# Designing a minibinder against a bacterial DUF7718 domain-containing protein

This site on a bacterial DUF7718 domain-containing protein poses a mixed chemical problem. A β-strand offers backbone groups that need hydrogen-bond partners, while the side chains around it range from hydrophobic to acidic and basic. All structures and binding effects here come from computation, not laboratory measurement.

Target: MGRRTEYVIMFDDGVRKRHSHQTEKGCVQYFVVQLEVKVEDVWKVVIRYDCAHGFAHIDTYDLRGNQRKTELDLTFESALSYADWDLNENWEKYTQKFLRGEKL

Starting binder, 82 residues: QRRRRYRIYLVKEHDDDEPEPDLRLFVYENTGSGSSSSSGLTLVAEKRVSEAAFERSEDYYEEFVEAGGSDAALRELVRRMQ

Computed backbone of the complex, before any changes:
């Protein structure tokens, strides 16, 4: 039996986490967890954890849209848990750096 | 900083064998630190959410913030989500 879970955490005005994952028989098949910040009525991604291409990785963005990719040497289950924890703990710091134009 | 006192989750879960998704609102209160930390969160509300409210949830949250994130504003947010 498969389950798809999606949720949004509203951290602050114009700051949110989007979480999506799917399990089959208790195993994580795919996930995306990302921090978004609303700039001039457009939601922009600040940092995204996902499993595209079959491995866990992090995409980070600056205010101009420049992307940096980092591989995570973790199982999907561990990467998903880490991503949730990281964004729950650090969203304010990441948001401030992003809005100042700094690299994460 | 009342909006940071509350952490609001809007959750959609759908089991493959169910005809409709389950939509829920969870509200946690941070009574321990008043910061972004996840420790010290206490669940203070859990409600089913209509699909209409789910689609308008960003607007309802913005109104909650504009009203100062007070306890009264939170009660109104929860009411509108149902």
């Amino acid at each position: 039996m498969g389950r798809r879970t999606e949720y949004v955490i509203m951290f602050d005005d114009g700051v949110r986490k989007r979480h999506s994952h799917q399990t089959e028989k208790g195993c994580v098949q795919y996930f995306v967890v990302q921090l978004e910040v609303k700039v001039e009525d457009v939601w922009k991604v600040v940092i995204r954890y996902d499993c595209a291409h079959g491995f866990a990785h992090i995409d980070t963005y600056d205010l101009r849209g420049n992307q940096r990719k980092t591989e995570l040497d973790l199982t999907f289950e561990s990467a998903l848990s880490y991503a949730d924890w990281d964004l729950n703990e650090n969203w304010e710091k990441y948001t401030q750096k992003f809005l100042r134009g700094e690299k994460l | 900083q009342r909006r940071r006192r509350y952490r609001i989750y809007l959750v959609k879960e759908h089991d493959d064998d169910e005809p409709e998704p389950d939509l829920r609102l969870f509200v946690y209160e941070n009574t321990g630190s008043g910061s972004s930390s996840s420790s010290g969160l206490t669940l203070v509300a859990e409600k089913r959410v209509s699909e209409a409210a789910f689609e308008r949830s960003e607007d309802y949250y913005e109104e909650f913030v504009e009203a100062g994130g007070s306890d009264a504003a939170l009660r109104e947010l929860v009411r509108r989500m149902q």

The binder's first strand pairs with that target strand: binder Ile8, Leu10, Lys12 and His14 make backbone hydrogen bonds to target Met10, Val8, Glu6 and Arg4, respectively. A binder helix lies alongside. Each step is compared with the incumbent, the best design so far, and substitutions carry forward only if they improve on it.

## 1. His14Tyr

If His14Tyr is introduced, binding is predicted to weaken. Tyrosine keeps the backbone bond to target Arg4 and adds packing against it, while target Arg3 switches its salt bridge from binder Asp15 to Glu13. These contacts do not clearly explain the loss.

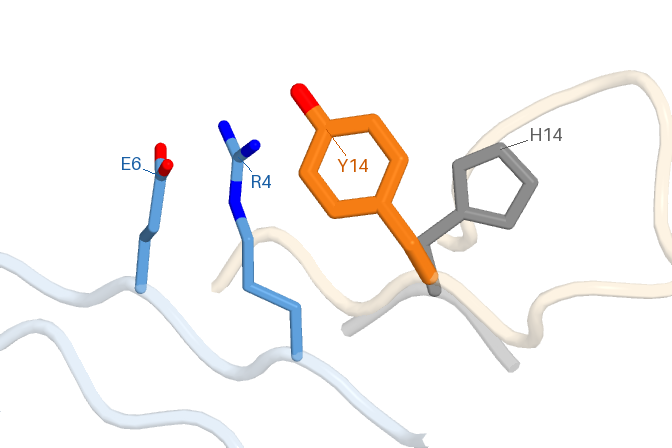
His14Tyr beside target Arg4 and Glu6, with the old side chain gray, the new one orange and target residues blue. Here and below, any dashes link polar atoms that lie close in one sampled model; some don't hold up in repeat predictions, and the text doesn't count them.

## 2. Val65Asp

Computationally, the binder carrying Val65Asp compares unfavorably with the incumbent. Valine on the helix rests against target Asp13. Aspartate puts a second negative charge there, so repulsion is the likely cost.

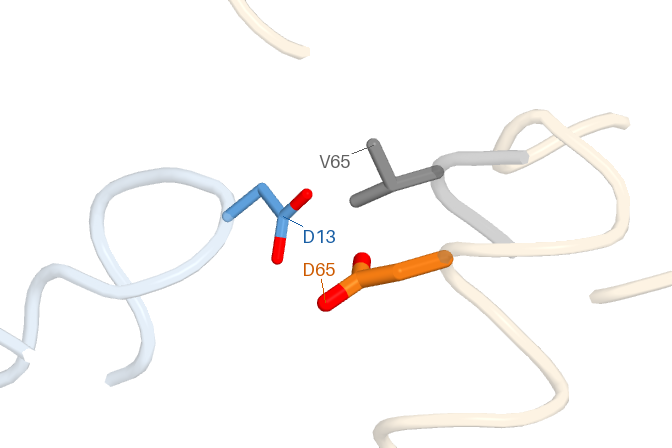
Val65Asp with target Asp13.

## 3. Glu62Gln

Swapping in Glu62Gln is expected to leave an equally good binder, so it is not kept. This helix glutamate bridges to target Lys38 but sits near target Asp13. Neutral glutamine removes both attraction and repulsion, which may cancel.

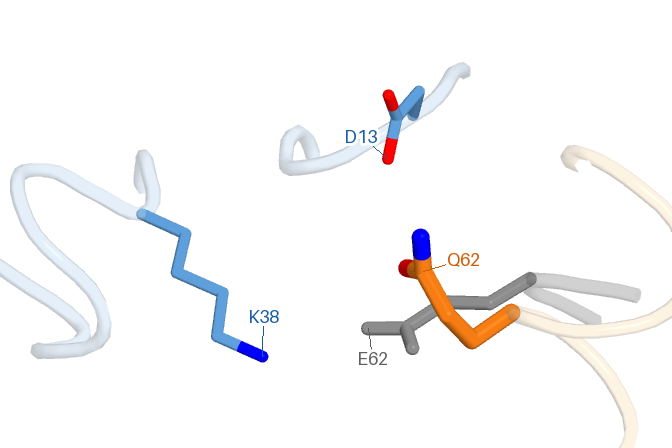
Glu62Gln with target Asp13 and Lys38.

## 4. Glu13Gly + His14Tyr + Ser36Tyr

Versus the incumbent, Glu13Gly + His14Tyr + Ser36Tyr is predicted to be a far weaker binder. The original residues contact target Thr5, Arg4, Glu89 and Trp91, but the variant cannot be placed reliably. Flexible glycine may loosen the strand, though its share of the damage is unknown.

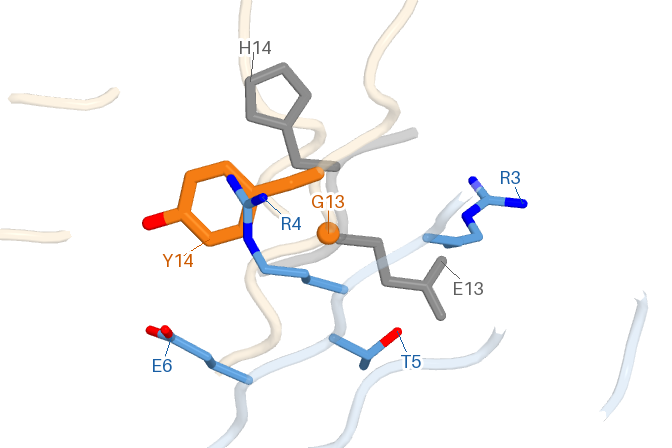
His14Tyr and Glu13Gly with target Arg3, Arg4, Thr5 and Glu6.

## 5. Lys12Val

The Lys12Val variant is predicted to lose affinity. The strand's backbone bond to target Glu6 survives, so the contacts give no clear cause. Lysine may supply a longer-range attraction to that glutamate.

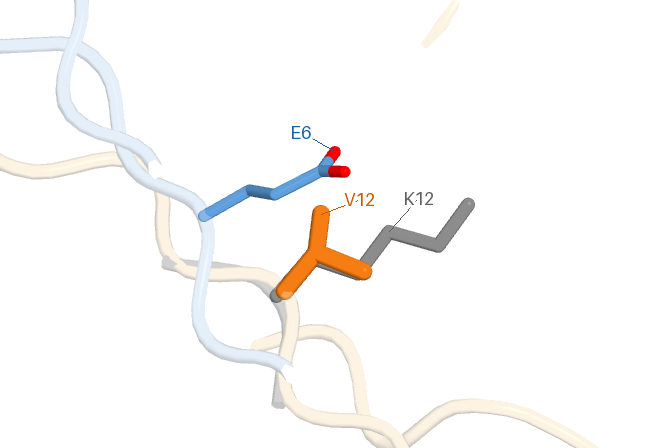
Lys12Val with target Glu6.

## 6. His14Ile

If His14Ile is introduced, modelled binding weakens. The backbone bond to target Arg4 stays, binder Glu13 gains a salt bridge to target Arg3, and binder Tyr61 hydrogen-bonds to the target Met10 backbone. Isoleucine usually suits strands, and the loss remains unexplained.

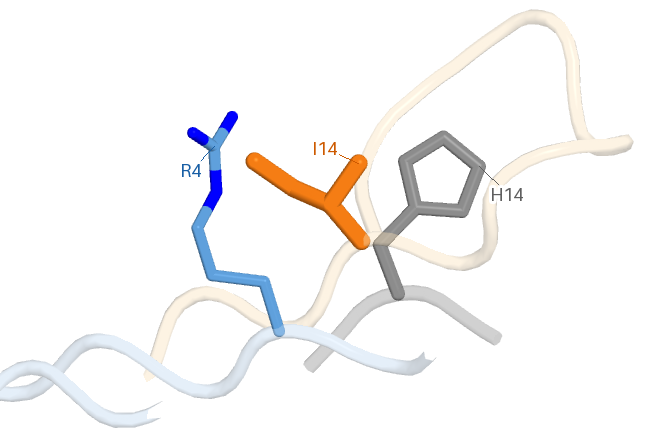
His14Ile with target Arg4.

## 7. Arg4Pro + Tyr9Phe + Glu62Phe

Computationally, Arg4Pro + Tyr9Phe + Glu62Phe binds less well than the incumbent. Proline in the binder loop touches target Asp12 but forfeits arginine's salt bridges to target Asp12 and Glu92. Binder Phe9 preserves packing against target Tyr7 and Ile9, while Phe62 gives up the bridge to target Lys38. Lost charge pairing is a plausible cause, but no substitution is isolated.

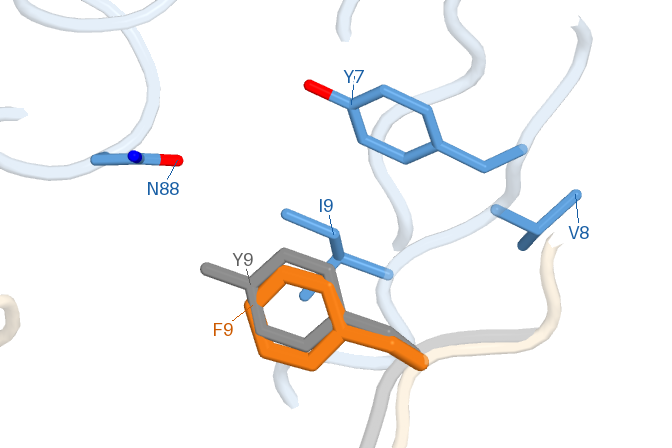
Tyr9Phe with target Tyr7, Val8, Ile9 and Asn88.

## 8. Lys12Tyr + Ser36Trp + Val65Asp

Swapping in Lys12Tyr + Ser36Trp + Val65Asp leaves a weaker predicted binder. Binder Tyr12 adds a hydrogen bond to target Arg4 and lies against it and Glu6. In the loop, Trp36 loses serine's bond to the target Glu89 backbone and only grazes the surface. Binder Asp65, already unfavorable alone, again faces target Asp13.

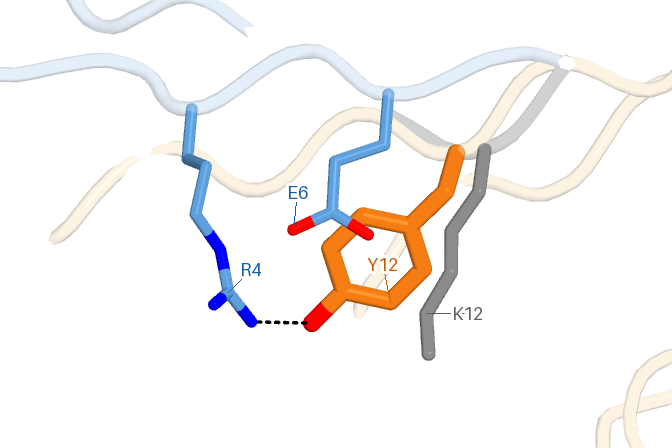
Lys12Tyr with target Arg4 and Glu6.

## 9. Arg7Met

Versus the incumbent, Arg7Met is expected to be the weaker binder. This strand arginine lies across target Ile9 and Phe11, whereas methionine merely brushes Ile9. Arginine's long side chain apparently provides packing that a more hydrophobic replacement does not reproduce.

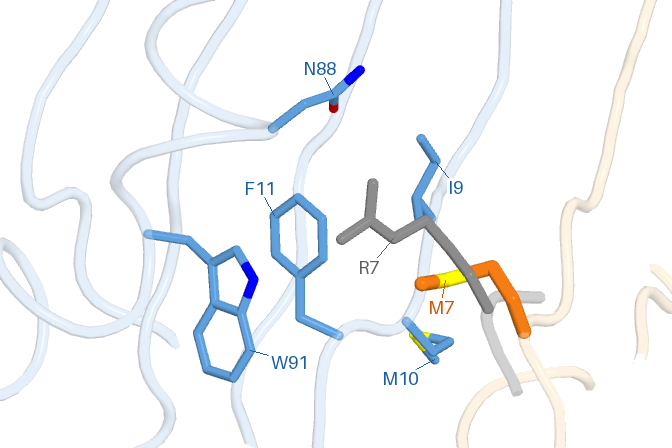
Arg7Met with target Ile9, Met10, Phe11, Asn88 and Trp91.

## 10. Glu58Leu

The Glu58Leu variant loses predicted affinity. From the helix, glutamate bridges to target Arg16 and Lys38, and both hydrogen-bonds to and rests against target Trp43. Leucine trades all this for contact with target Met10, and binder Ile8 loses its backbone bond. A polar group seems to suit this spot better.

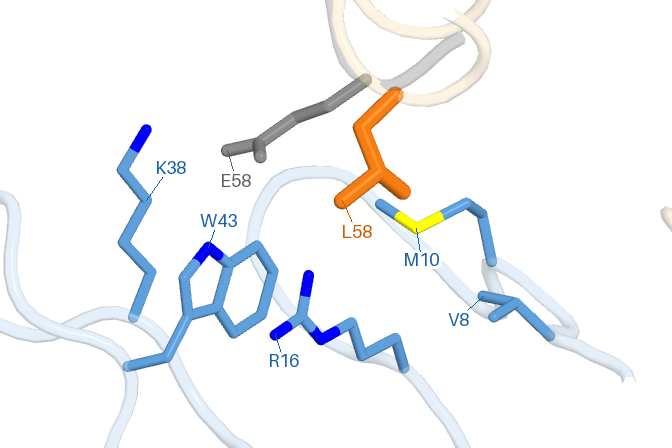
Glu58Leu with target Val8, Met10, Arg16, Lys38 and Trp43.

## 11. Tyr61Trp

If Tyr61Trp is introduced, predicted binding stays about the same, and tyrosine remains. The larger ring reaches from the helix to target Ile9 as well as Met10, but binder Ile8 loses its backbone bond to Met10. Gain and loss may offset each other.

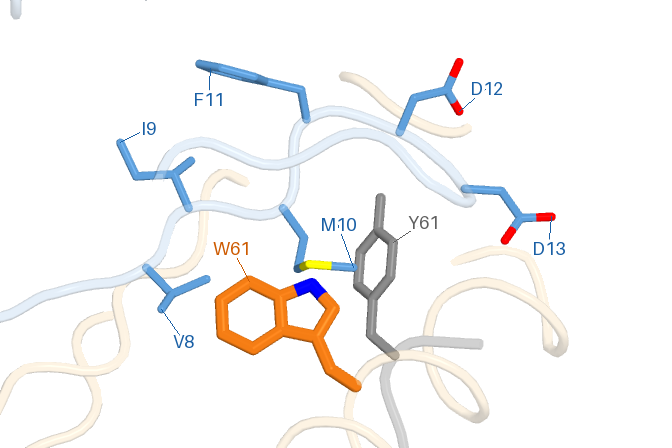
Tyr61Trp with target Val8 through Asp13.

## 12. His14Glu + Asp16Gln + Tyr61Arg

Computationally, His14Glu + Asp16Gln + Tyr61Arg binds far worse than the incumbent. The original residues engage target Arg4, Gly2 and Met10 from strand, loop and helix, respectively. No trustworthy arrangement of the new complex emerges, so the loss cannot be assigned to one substitution.

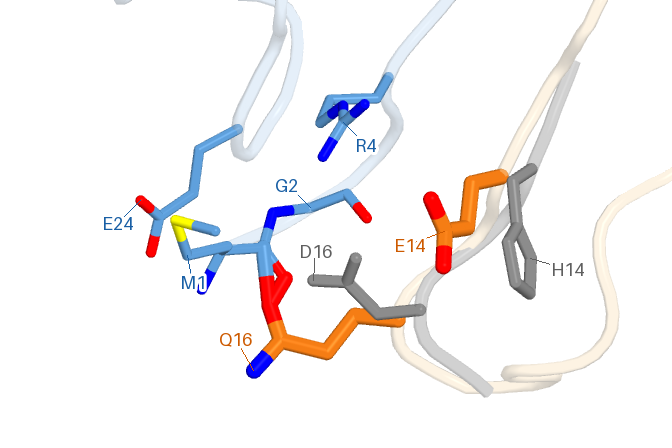
Asp16Gln and His14Glu with target Met1, Gly2, Arg4 and Glu24.

## 13. Ile8Tyr

Swapping in Ile8Tyr is predicted to leave a weaker binder. Tyrosine retains the backbone bond to target Met10 and adds packing there, but neighboring binder Arg7 loses contact with target Phe11. That contact also disappears in step 9, which suggests it matters.

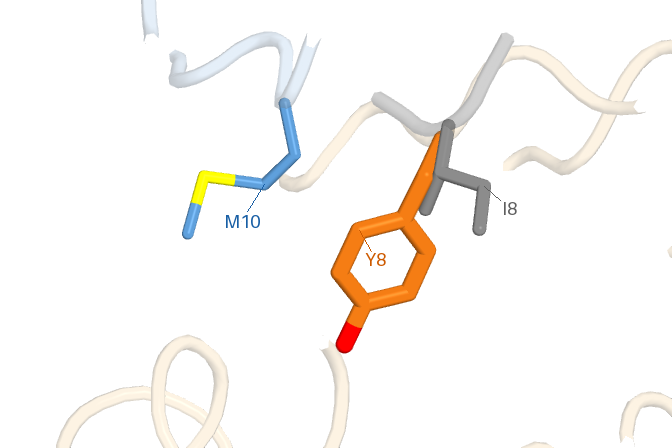
Ile8Tyr with target Met10.

## 14. Glu58Asp

Versus the incumbent, Glu58Asp is predicted to be the stronger binder, and it carries forward. The shorter acid keeps the hydrogen bond and packing with target Trp43 but loses the bridges to target Arg16 and Lys38. Elsewhere, binder Arg2 pairs with target Asp12, binder Ile8 settles against target Met10, and binder Tyr9 leaves target Tyr7. Read alongside Glu58Leu, this suggests that engaging Trp43 matters more than those salt bridges.

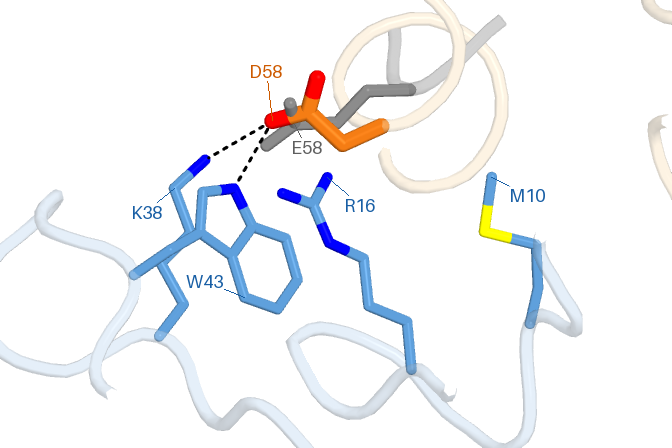
Glu58Asp with target Met10, Arg16, Lys38 and Trp43.

## 15. Leu10Ala

The Leu10Ala variant is predicted to suffer a large loss of affinity. Leucine sits mid-strand, backbone-bonded to target Val8, and with alanine the binder finds no dependable placement. Alanine could make the same bond, so leucine's bulk or strand preference probably supports the pairing.

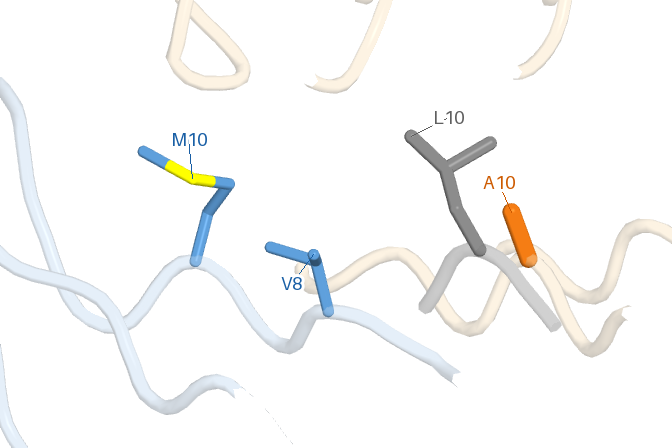
Leu10Ala with target Val8 and Met10.

## 16. His14Tyr

If His14Tyr is introduced into the incumbent, now carrying Asp58, predicted binding weakens sharply. The backbone bond persists and the ring lies against target Arg4 and Glu6. As in step 1, added packing accompanies a loss that the contacts do not explain.

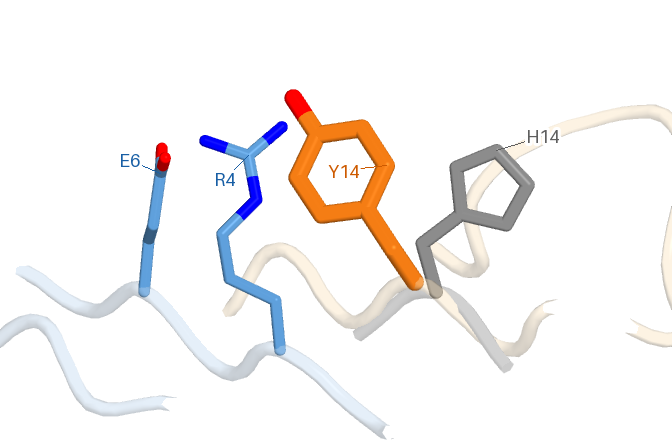
His14Tyr with target Arg4 and Glu6.

## 17. His14Asp + Leu23Phe + Arg56Asn

Computationally, His14Asp + Leu23Phe + Arg56Asn binds better than the incumbent, and all three carry forward. Binder Asp14 keeps the backbone bond to target Arg4 and adds packing and a salt bridge with it. Target Arg3 switches from binder Asp15 to Glu13. Binder positions 23, on the second strand, and 56, on the helix, make no lasting target contact before or after. The charge pair with Arg4 is an attractive explanation, but the other substitutions could help through the fold, and none is tested alone.

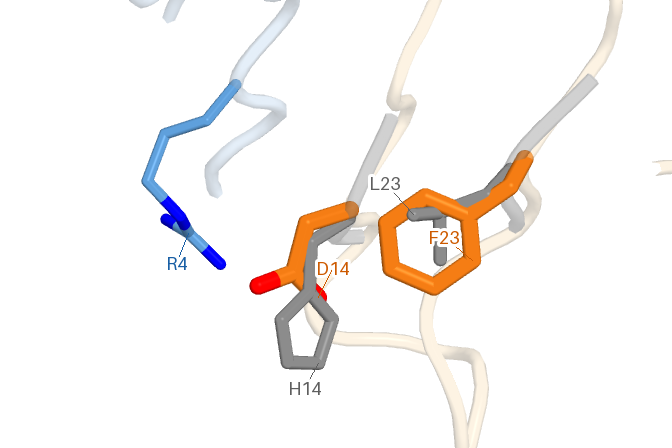
His14Asp and Leu23Phe with target Arg4.

## 18. Asp17Glu + Ser38Ala + Glu62Asp

Swapping in Asp17Glu + Ser38Ala + Glu62Asp is expected to leave an equally good binder, so the incumbent stands. In the binder loops, the longer Glu17 packs against target Met1, and Ala38 loses a glancing contact with target Glu89. Binder Asp62 gains a bridge to target Lys38 but remains near target Asp13. Target Arg3 returns to binder Asp15, and binder Asp16 stops packing against target Met1, so these look like even trades.

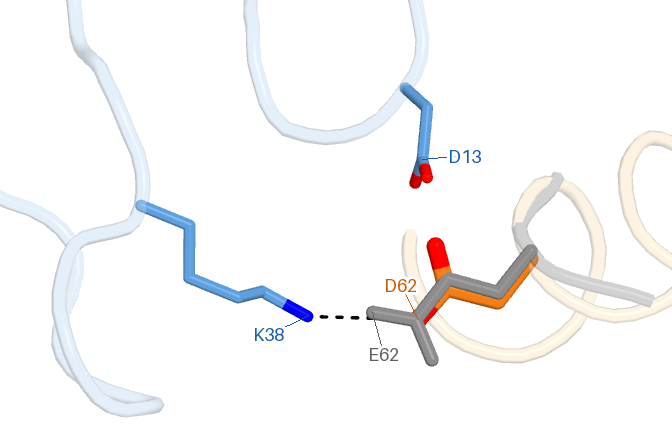
Glu62Asp with target Asp13 and Lys38.

## What this target wants from a binder

The best design carries His14Asp + Leu23Phe + Arg56Asn + Glu58Asp and is predicted to bind far better than the start, with a confidently modelled interface.

Final binder: QRRRRYRIYLVKEDDDDEPEPDFRLFVYENTGSGSSSSSGLTLVAEKRVSEAAFENSDDYYEEFVEAGGSDAALRELVRRMQ

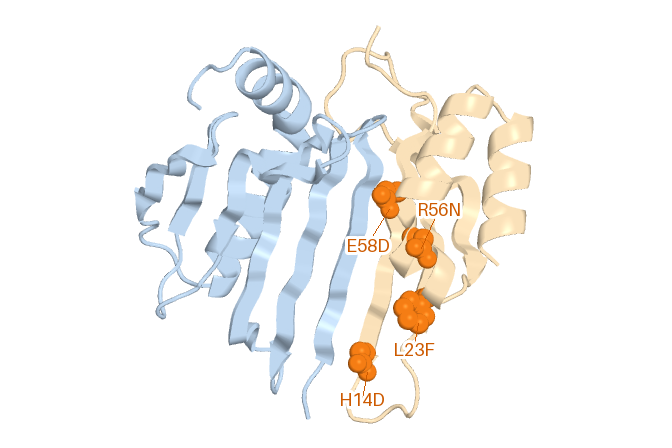
The final complex, with the target pale blue, the binder pale orange and side chains that differ from the start as orange spheres.

The predictions favor an intact paired strand, with binder positions 8, 10, 12 and 14 bonded to the target backbone and loop Asp16 extending the pairing to target Gly2. Along the binder strand, they favor Arg7 lying across target Ile9 and Phe11, isoleucine over tyrosine at 8, leucine over alanine at 10, and lysine over valine at 12. Aspartate appears to suit position 14, opposite target Arg4, although that evidence comes from a combined step.

On the binder helix, they favor a short acid at 58 engaging target Trp43, an aromatic ring at 61 against target Met10, and uncharged valine at 65 beside target Asp13. Position 62 tolerates glutamine.

They disfavor tyrosine or isoleucine at 14, methionine at 7, leucine at 58 and aspartate at 65. Extra contact alone is a poor guide, since several variants add packing and still lose predicted affinity.